The target is the nucleoside deoxyribosyltransferase of Mycobacterium virus Wildcat.

Target sequence: MVVYMKTYIAGPMSGIPEYNHPAFNAMAKRLRDVGIDVLNPAEIDAADPHDMPVQPWEFYLRRDLELVAREVDRMVMLPGWRESKGARLEHHVGKALKMEIVYPSRFEEWFEEQQKKAYQYA

Starting nanobody, numbered sequentially along the chain: QVQLQESGGGLVQPGGSLRLSCAASGSTISNNFVGWYRQAPGKQREPVAISLSATTALYAEPVKGRFTISRDNAQNKVYLQMNSLKPEDTAVYYCWLFSISSNEASWGQGTQVTVSS

Structure prediction before any mutation:
Amino acid sequence: MVVYMKTYIAGPMSGIPEYNHPAFNAMAKRLRDVGIDVLNPAEIDAADPHDMPVQPWEFYLRRDLELVAREVDRMVMLPGWRESKGARLEHHVGKALKMEIVYPSRFEEWFEEQQKKAYQYA
Amino acid sequence: QVQLQESGGGLVQPGGSLRLSCAASGSTISNNFVGWYRQAPGKQREPVAISLSATTALYAEPVKGRFTISRDNAQNKVYLQMNSLKPEDTAVYYCWLFSISSNEASWGQGTQVTVSS
Repeated sequence: MVVYMKTYIAGPMSGIPEYNHPAFNAMAKRLRDVGIDVLNPAEIDAADPHDMPVQPWEFYLRRDLELVAREVDRMVMLPGWRESKGARLEHHVGKALKMEIVYPSRFEEWFEEQQKKAYQYA
Repeated sequence: QVQLQESGGGLVQPGGSLRLSCAASGSTISNNFVGWYRQAPGKQREPVAISLSATTALYAEPVKGRFTISRDNAQNKVYLQMNSLKPEDTAVYYCWLFSISSNEASWGQGTQVTVSS
């Protein structure tokens, strides 16, 4: 059975240089390189027009939680996610919805598994 | 350079429907964010519908359930189907493309939508 899974990247942004976008974008590339469909919040944030009014944190949280709850099948947690209020909220939703959740300790093994799947469909 | 051309705006009665179209050139829509913003008189420009991929979109709360964004990757076009239109939907609607690879936005010139009896 071929299952197409949309994968969301969760992790800390606040208090990290460039809002940790390089780490999010690097993970998005790594996932896409093995054929995985990715929702990357760093790309969504970067797309906001510079001249739009700054919104409260709850506005961005509602946007992201709606995507997670409605569109996401799998979540990849970046290092440091446990210290991020937003990432912990997203993680809680992912667990409640029984998503596949990939933690940093499993990245090497998990990506090897995904690479094998990609070759099986080549 | 990316160019975006909107069409399909006009006058319509409350409860009516319109379909906006946006033709893109100079970049493909398939790997980028595309969507629609609007600006009503005396107000700031606001997002309406943003297509993040072929299967995922975000909608502003006032338009959920009434508006649908879609893509035609073969024709490099994006559409906004607007149903159950209300006078408060009256605005200039702008097509928007965000290039993920270059981190740059492009805008169309806008198309007027007027909902009035």

All structures here are computer models, and every effect on binding is predicted from them rather than measured.

The first variant has leucine in place of Phe98, in the binder's CDR3. The starting design has no reliable docked position, so no contacts can be assigned to the phenylalanine. The likely result is a loss in predicted affinity. Exchanging the flat ring for a branched side chain leaves the complex just as uncertain, and the starting design remains the parent sequence.

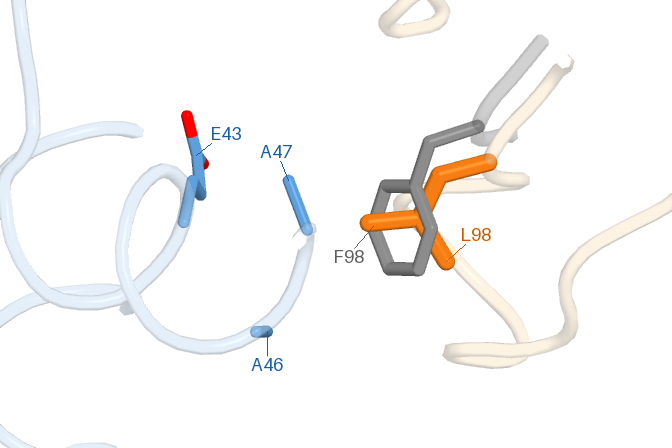
Leucine in place of binder Phe98 is shown with target Glu43, Ala46 and Ala47, with the old side chain gray, the new one orange and the target's residues blue. Here and below, any dashes link polar atoms that lie close in one sampled model; the text follows the consensus of the predictions, so the two can differ.

The next variant has methionine in place of the same Phe98. This change decreases the binder's predicted affinity for the target. Methionine is hydrophobic and flexible, but it yields no dependable model either, and it is set aside.

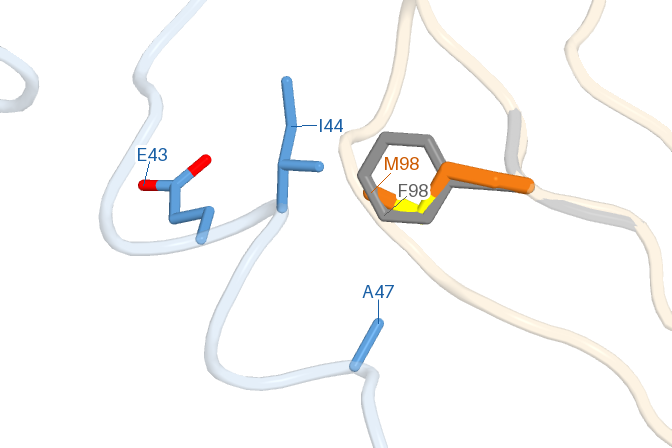
Methionine in place of Phe98 is shown with target Glu43, Ile44 and Ala47, with the old binder laid onto the new pose.

In CDR1, isoleucine is tried in place of Phe33, whose partners are also unknown. Calculations indicate that the mutation disfavors complex formation. The binder still has no settled orientation from which to read a cause, and Phe33 stays.

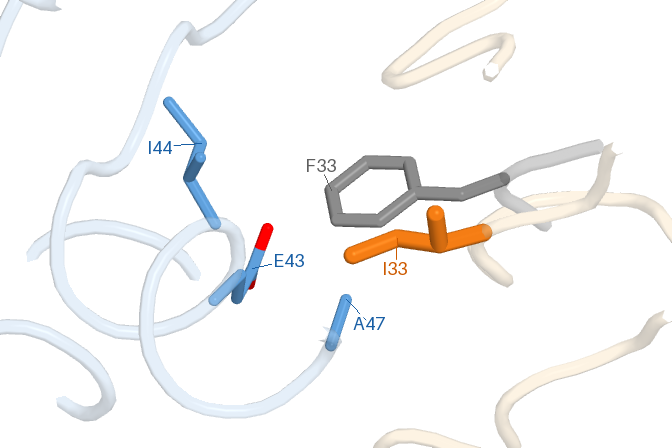
Isoleucine in place of Phe33 is shown with target Glu43, Ile44 and Ala47.

In CDR2, histidine goes in place of Thr56, another residue without established contacts. The probable effect is weaker predicted binding. The larger, polar ring does nothing to resolve the docking, and the parent sequence is unchanged.

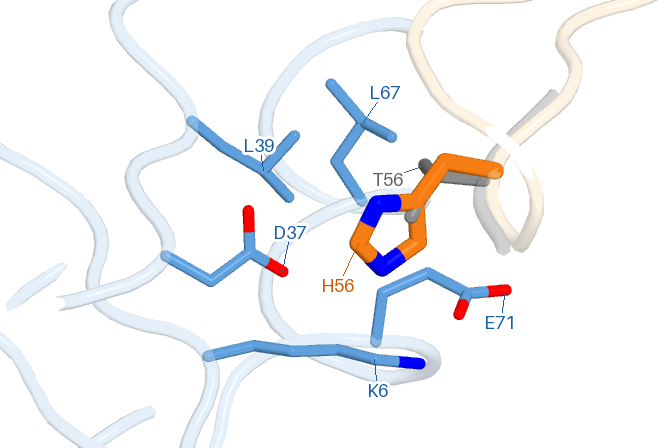
Histidine in place of Thr56 is shown with target Lys6, Asp37, Leu39, Leu67 and Glu71.

A double variant combines isoleucine in place of Thr56 with phenylalanine in place of Asn103 in CDR3; neither original residue has known partners. Together the changes lower predicted affinity. Both add hydrophobic surface without producing a credible complex. Their effects cannot be separated, and both are dropped.

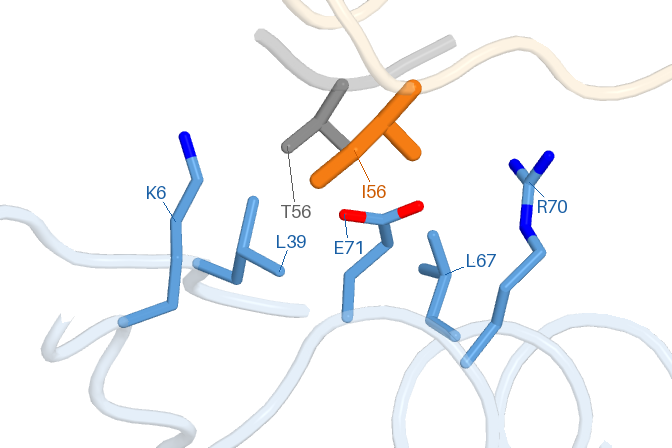
Isoleucine in place of Thr56 is shown with target Lys6, Leu39, Leu67, Arg70 and Glu71.

Next comes arginine in place of Ile100, a CDR3 residue whose contacts are likewise undefined. By calculation, this makes complex formation less favorable. A long, charged side chain replaces a compact hydrophobic one, but the model is too uncertain to show why that matters. Ile100 is retained.

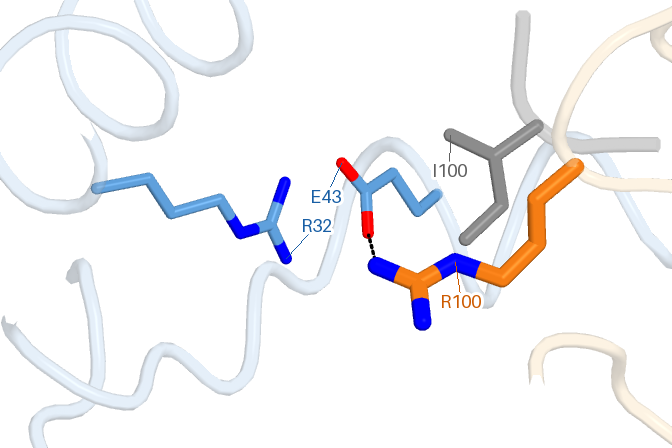
Arginine in place of Ile100 is shown with target Arg32 and Glu43.

Returning to CDR1, a variant has lysine in place of Phe33, still without assigned partners. The expected result is a loss in affinity. Like isoleucine, lysine removes the ring and leaves the docking unresolved, so it is discarded.

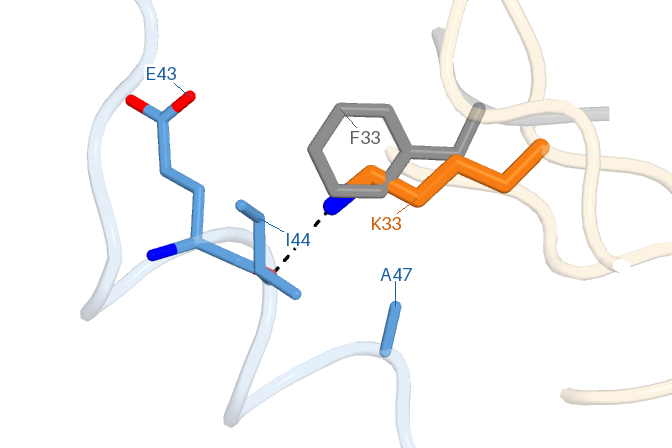
Lysine in place of Phe33 is shown with target Glu43, Ile44 and Ala47.

Another variant has arginine in place of Ala105 in CDR3, where no contacts are established. This change greatly increases predicted affinity, and the complex now takes a well-defined form. Arg105 hydrogen-bonds to the backbone of target Ala46, Ala47 and Asp48 and rests against Pro49. Here a target helix gives way to a loop, and the end of a helix typically exposes carbonyl oxygens. Arginine can donate hydrogen bonds to several at once, which probably anchors the binder. This variant becomes the parent sequence.

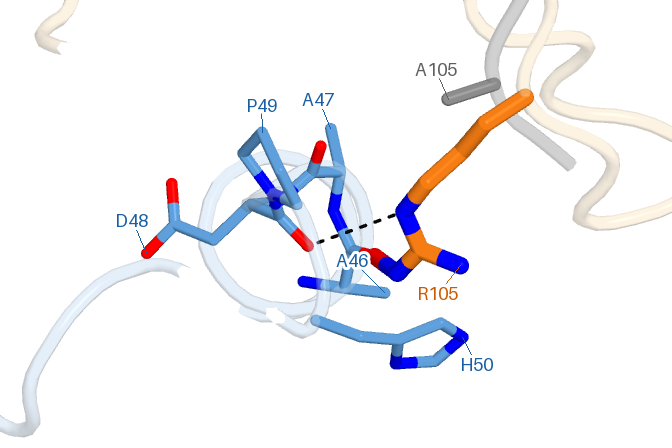
Arginine in place of Ala105 is shown with target Ala46, Ala47, Asp48, Pro49 and His50.

Tyrosine in place of Phe33 is now paired with asparagine in place of Arg105. In the parent sequence, Phe33 lies against target Glu43, Ile44 and Ala47, while Arg105 holds the backbone at the helix end. Calculations indicate that the pair disfavors complex formation. Tyr33 keeps the ring's contacts and adds a hydrogen bond to Glu43, but Asn105 only grazes Ala47 and Pro49. The loss of arginine's reach is a plausible cause, although neither mutation is tested alone. Neither is kept.

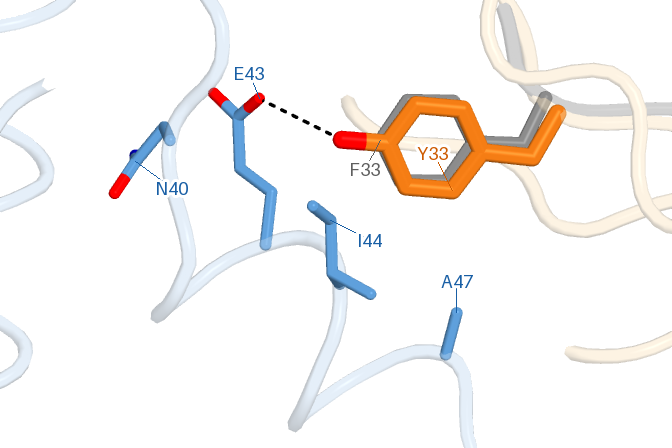
Tyrosine in place of Phe33 is shown with target Asn40, Glu43, Ile44 and Ala47.

The next variant has tyrosine in place of Phe98, which now sits against target Ala46 and Ala47. The outcome is a probable gain in predicted affinity. Tyr98 covers the same two alanines, whose small side chains offer a shallow surface suited to a flat ring. The hydroxyl has no identified partner, so the contacts do not explain the gain. Tyr98 joins the parent sequence.

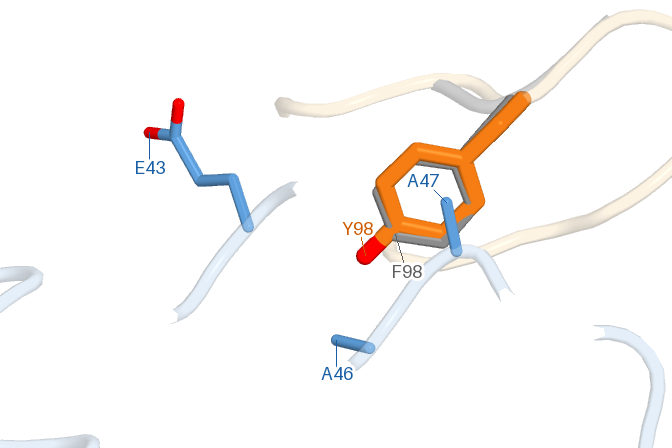
Tyrosine in place of Phe98 is shown with target Glu43, Ala46 and Ala47.

In CDR2, aspartate goes in place of Ser53, which makes no lasting contact with the target. The change raises the binder's predicted affinity. Asp53 forms a salt bridge with target Lys6, so the gain probably comes from giving an unengaged position a charge complementary to its neighbor. The mutation is carried forward.

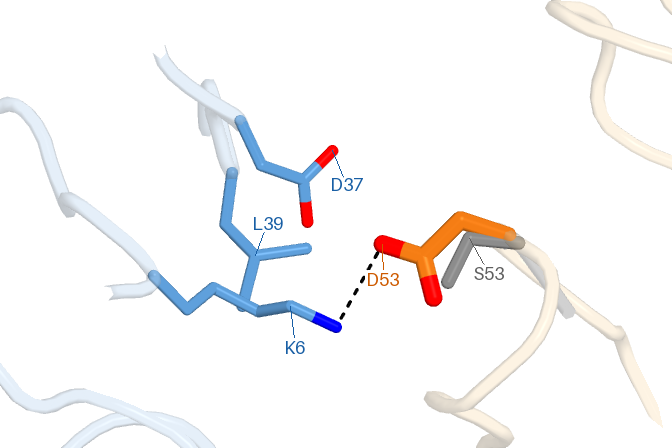
Aspartate in place of Ser53 is shown with target Lys6, Asp37 and Leu39.

Also in CDR2, serine is tried in place of Leu58, which leans on Arg63 and Leu67 in a target helix. In the calculations, this strongly disfavors complex formation. Ser58 hardly reaches Arg63 and loses Leu67, and a new contact between binder Arg105 and target Asp48 does not compensate. Serine is probably too small and polar to cover the target's leucine and the hydrocarbon stem of its arginine. Leu58 stays.

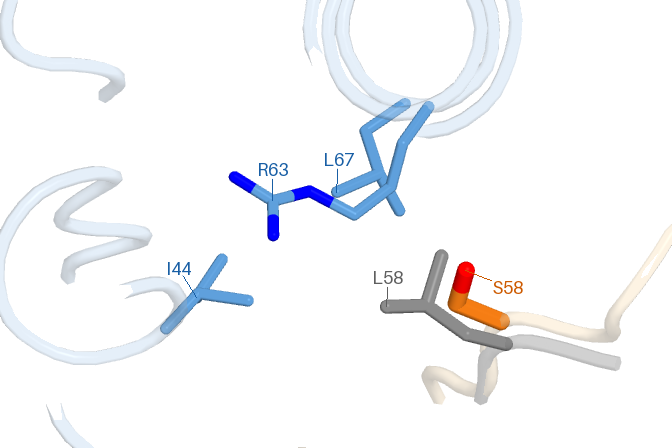
Serine in place of Leu58 is shown with target Ile44, Arg63 and Leu67.

A further variant has glutamine in place of Thr55, a CDR2 residue that hydrogen-bonds to target Lys6. There is probably no real difference in predicted affinity. Gln55 makes the same hydrogen bond, while binder Thr56 loses its own bond to Lys6. Either polar side chain appears adequate at position 55, and the parent sequence keeps threonine.

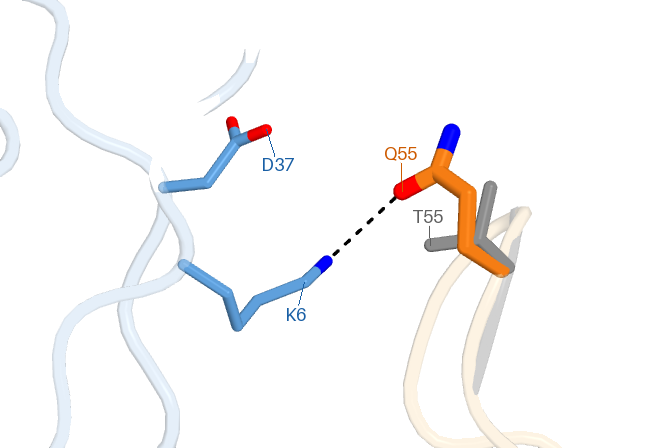
Glutamine in place of Thr55 is shown with target Lys6 and Asp37.

Alanine in place of Thr56 is then combined with threonine in place of Glu104 in CDR3. Thr56 hydrogen-bonds to target Lys6 and touches Leu39 and Glu71, whereas Glu104 has no consistent partner. The two changes together increase predicted affinity. Ala56 keeps the contacts with Leu39 and Glu71 but gives up the hydrogen bond, Thr104 remains unengaged, and framework Gln44 loses contact with target Pro53. These contacts do not account for the gain. A smaller residue may fit better at position 56, or removing a negative charge may help near an acidic target surface, but neither mutation can be credited alone. Both enter the parent sequence.

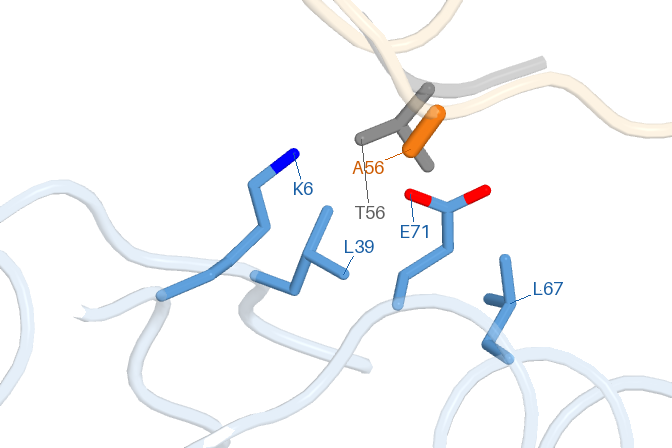
Alanine in place of Thr56 is shown with target Lys6, Leu39, Leu67 and Glu71.

Back in CDR3, asparagine goes in place of Tyr98, which covers target Ala46 and Ala47. Calculations indicate that this makes complex formation far less favorable. Asn98 touches only Ala47, although binder Arg105 picks up contact with target Pro49. A small amide probably covers this nonpolar patch poorly. The earlier leucine and methionine variants, though uncertain in structure, also fit a preference for an aromatic ring. Tyr98 is retained.

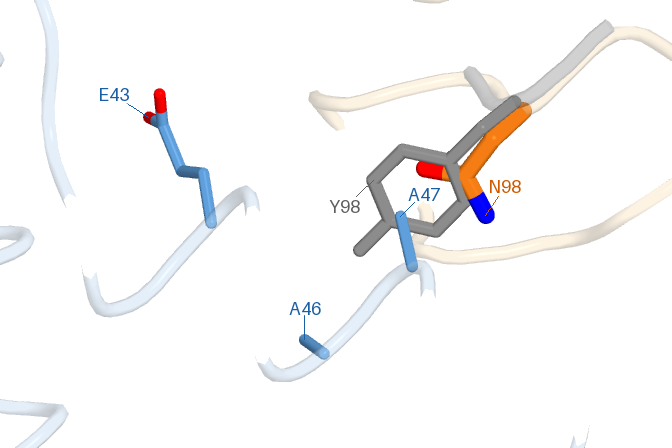
Asparagine in place of Tyr98 is shown with target Glu43, Ala46 and Ala47.

In CDR2, arginine is tried in place of Leu52, which nestles against target Leu39, Ile44 and Leu67. The expected result is a large loss in affinity. The variant can no longer be docked reliably, probably because a long, charged side chain cannot be accommodated among three hydrophobic ones. Leu52 is kept.

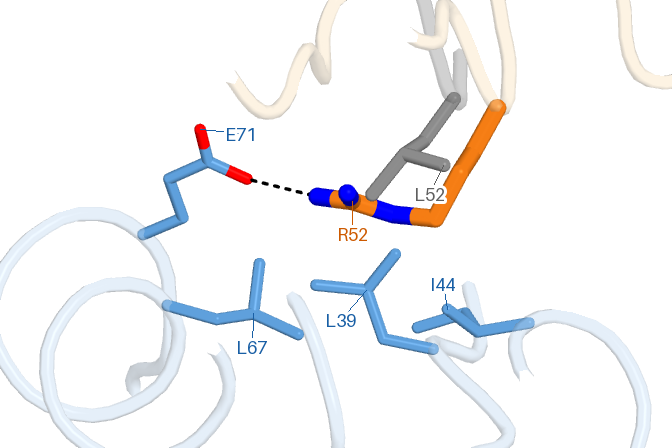
Arginine in place of Leu52 is shown with target Leu39, Ile44, Leu67 and Glu71.

The best design overall therefore carries Asp53, Ala56, Tyr98, Thr104 and Arg105. It is predicted to bind far better than the starting design, through a confidently modelled interface.

Final sequence: QVQLQESGGGLVQPGGSLRLSCAASGSTISNNFVGWYRQAPGKQREPVAISLDATAALYAEPVKGRFTISRDNAQNKVYLQMNSLKPEDTAVYYCWLYSISSNTRSWGQGTQVTVSS

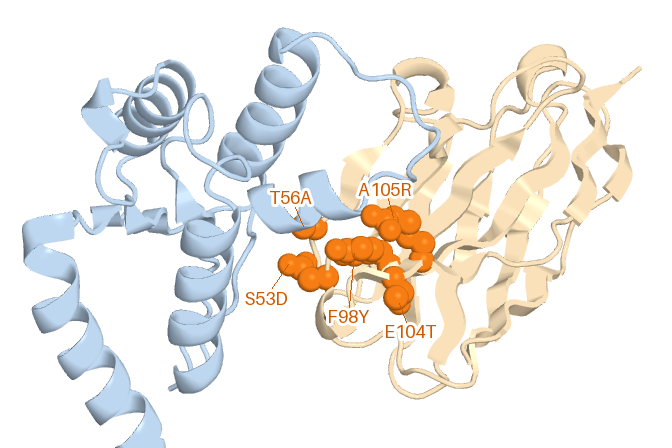
The whole final complex is shown with the target pale blue, the binder pale orange and the side chains that differ from the start as orange spheres.

Against this target, the predictions favor a long hydrogen-bond donor, arginine, at binder position 105 to engage the backbone of target Ala46 through Asp48. They favor aromatic rings along the adjoining helix: tyrosine at 98 over Ala46 and Ala47, and phenylalanine at 33 over Glu43, Ile44 and Ala47. In CDR2, they favor leucines at 52 and 58, which together cover target Leu39, Ile44, Arg63 and Leu67. Target Lys6 is best met by an acidic residue at 53 and a polar one at 55, while a small side chain suffices at 56.

Other modelled contacts complete the interface. Binder Trp96 and Ile100 touch target Ala47 and Glu43, respectively. From the framework, Tyr37 and Trp107 meet target Pro49, Pro47 meets Met52, and Arg45 and Lys64 form salt bridges with Asp51 and Glu66; none of these framework positions is tested by mutation. The predictions argue most strongly against a charge at binder position 52 and small polar residues at 58 or 98, and they also discourage giving up the ring at 33 or shortening the side chain at 105.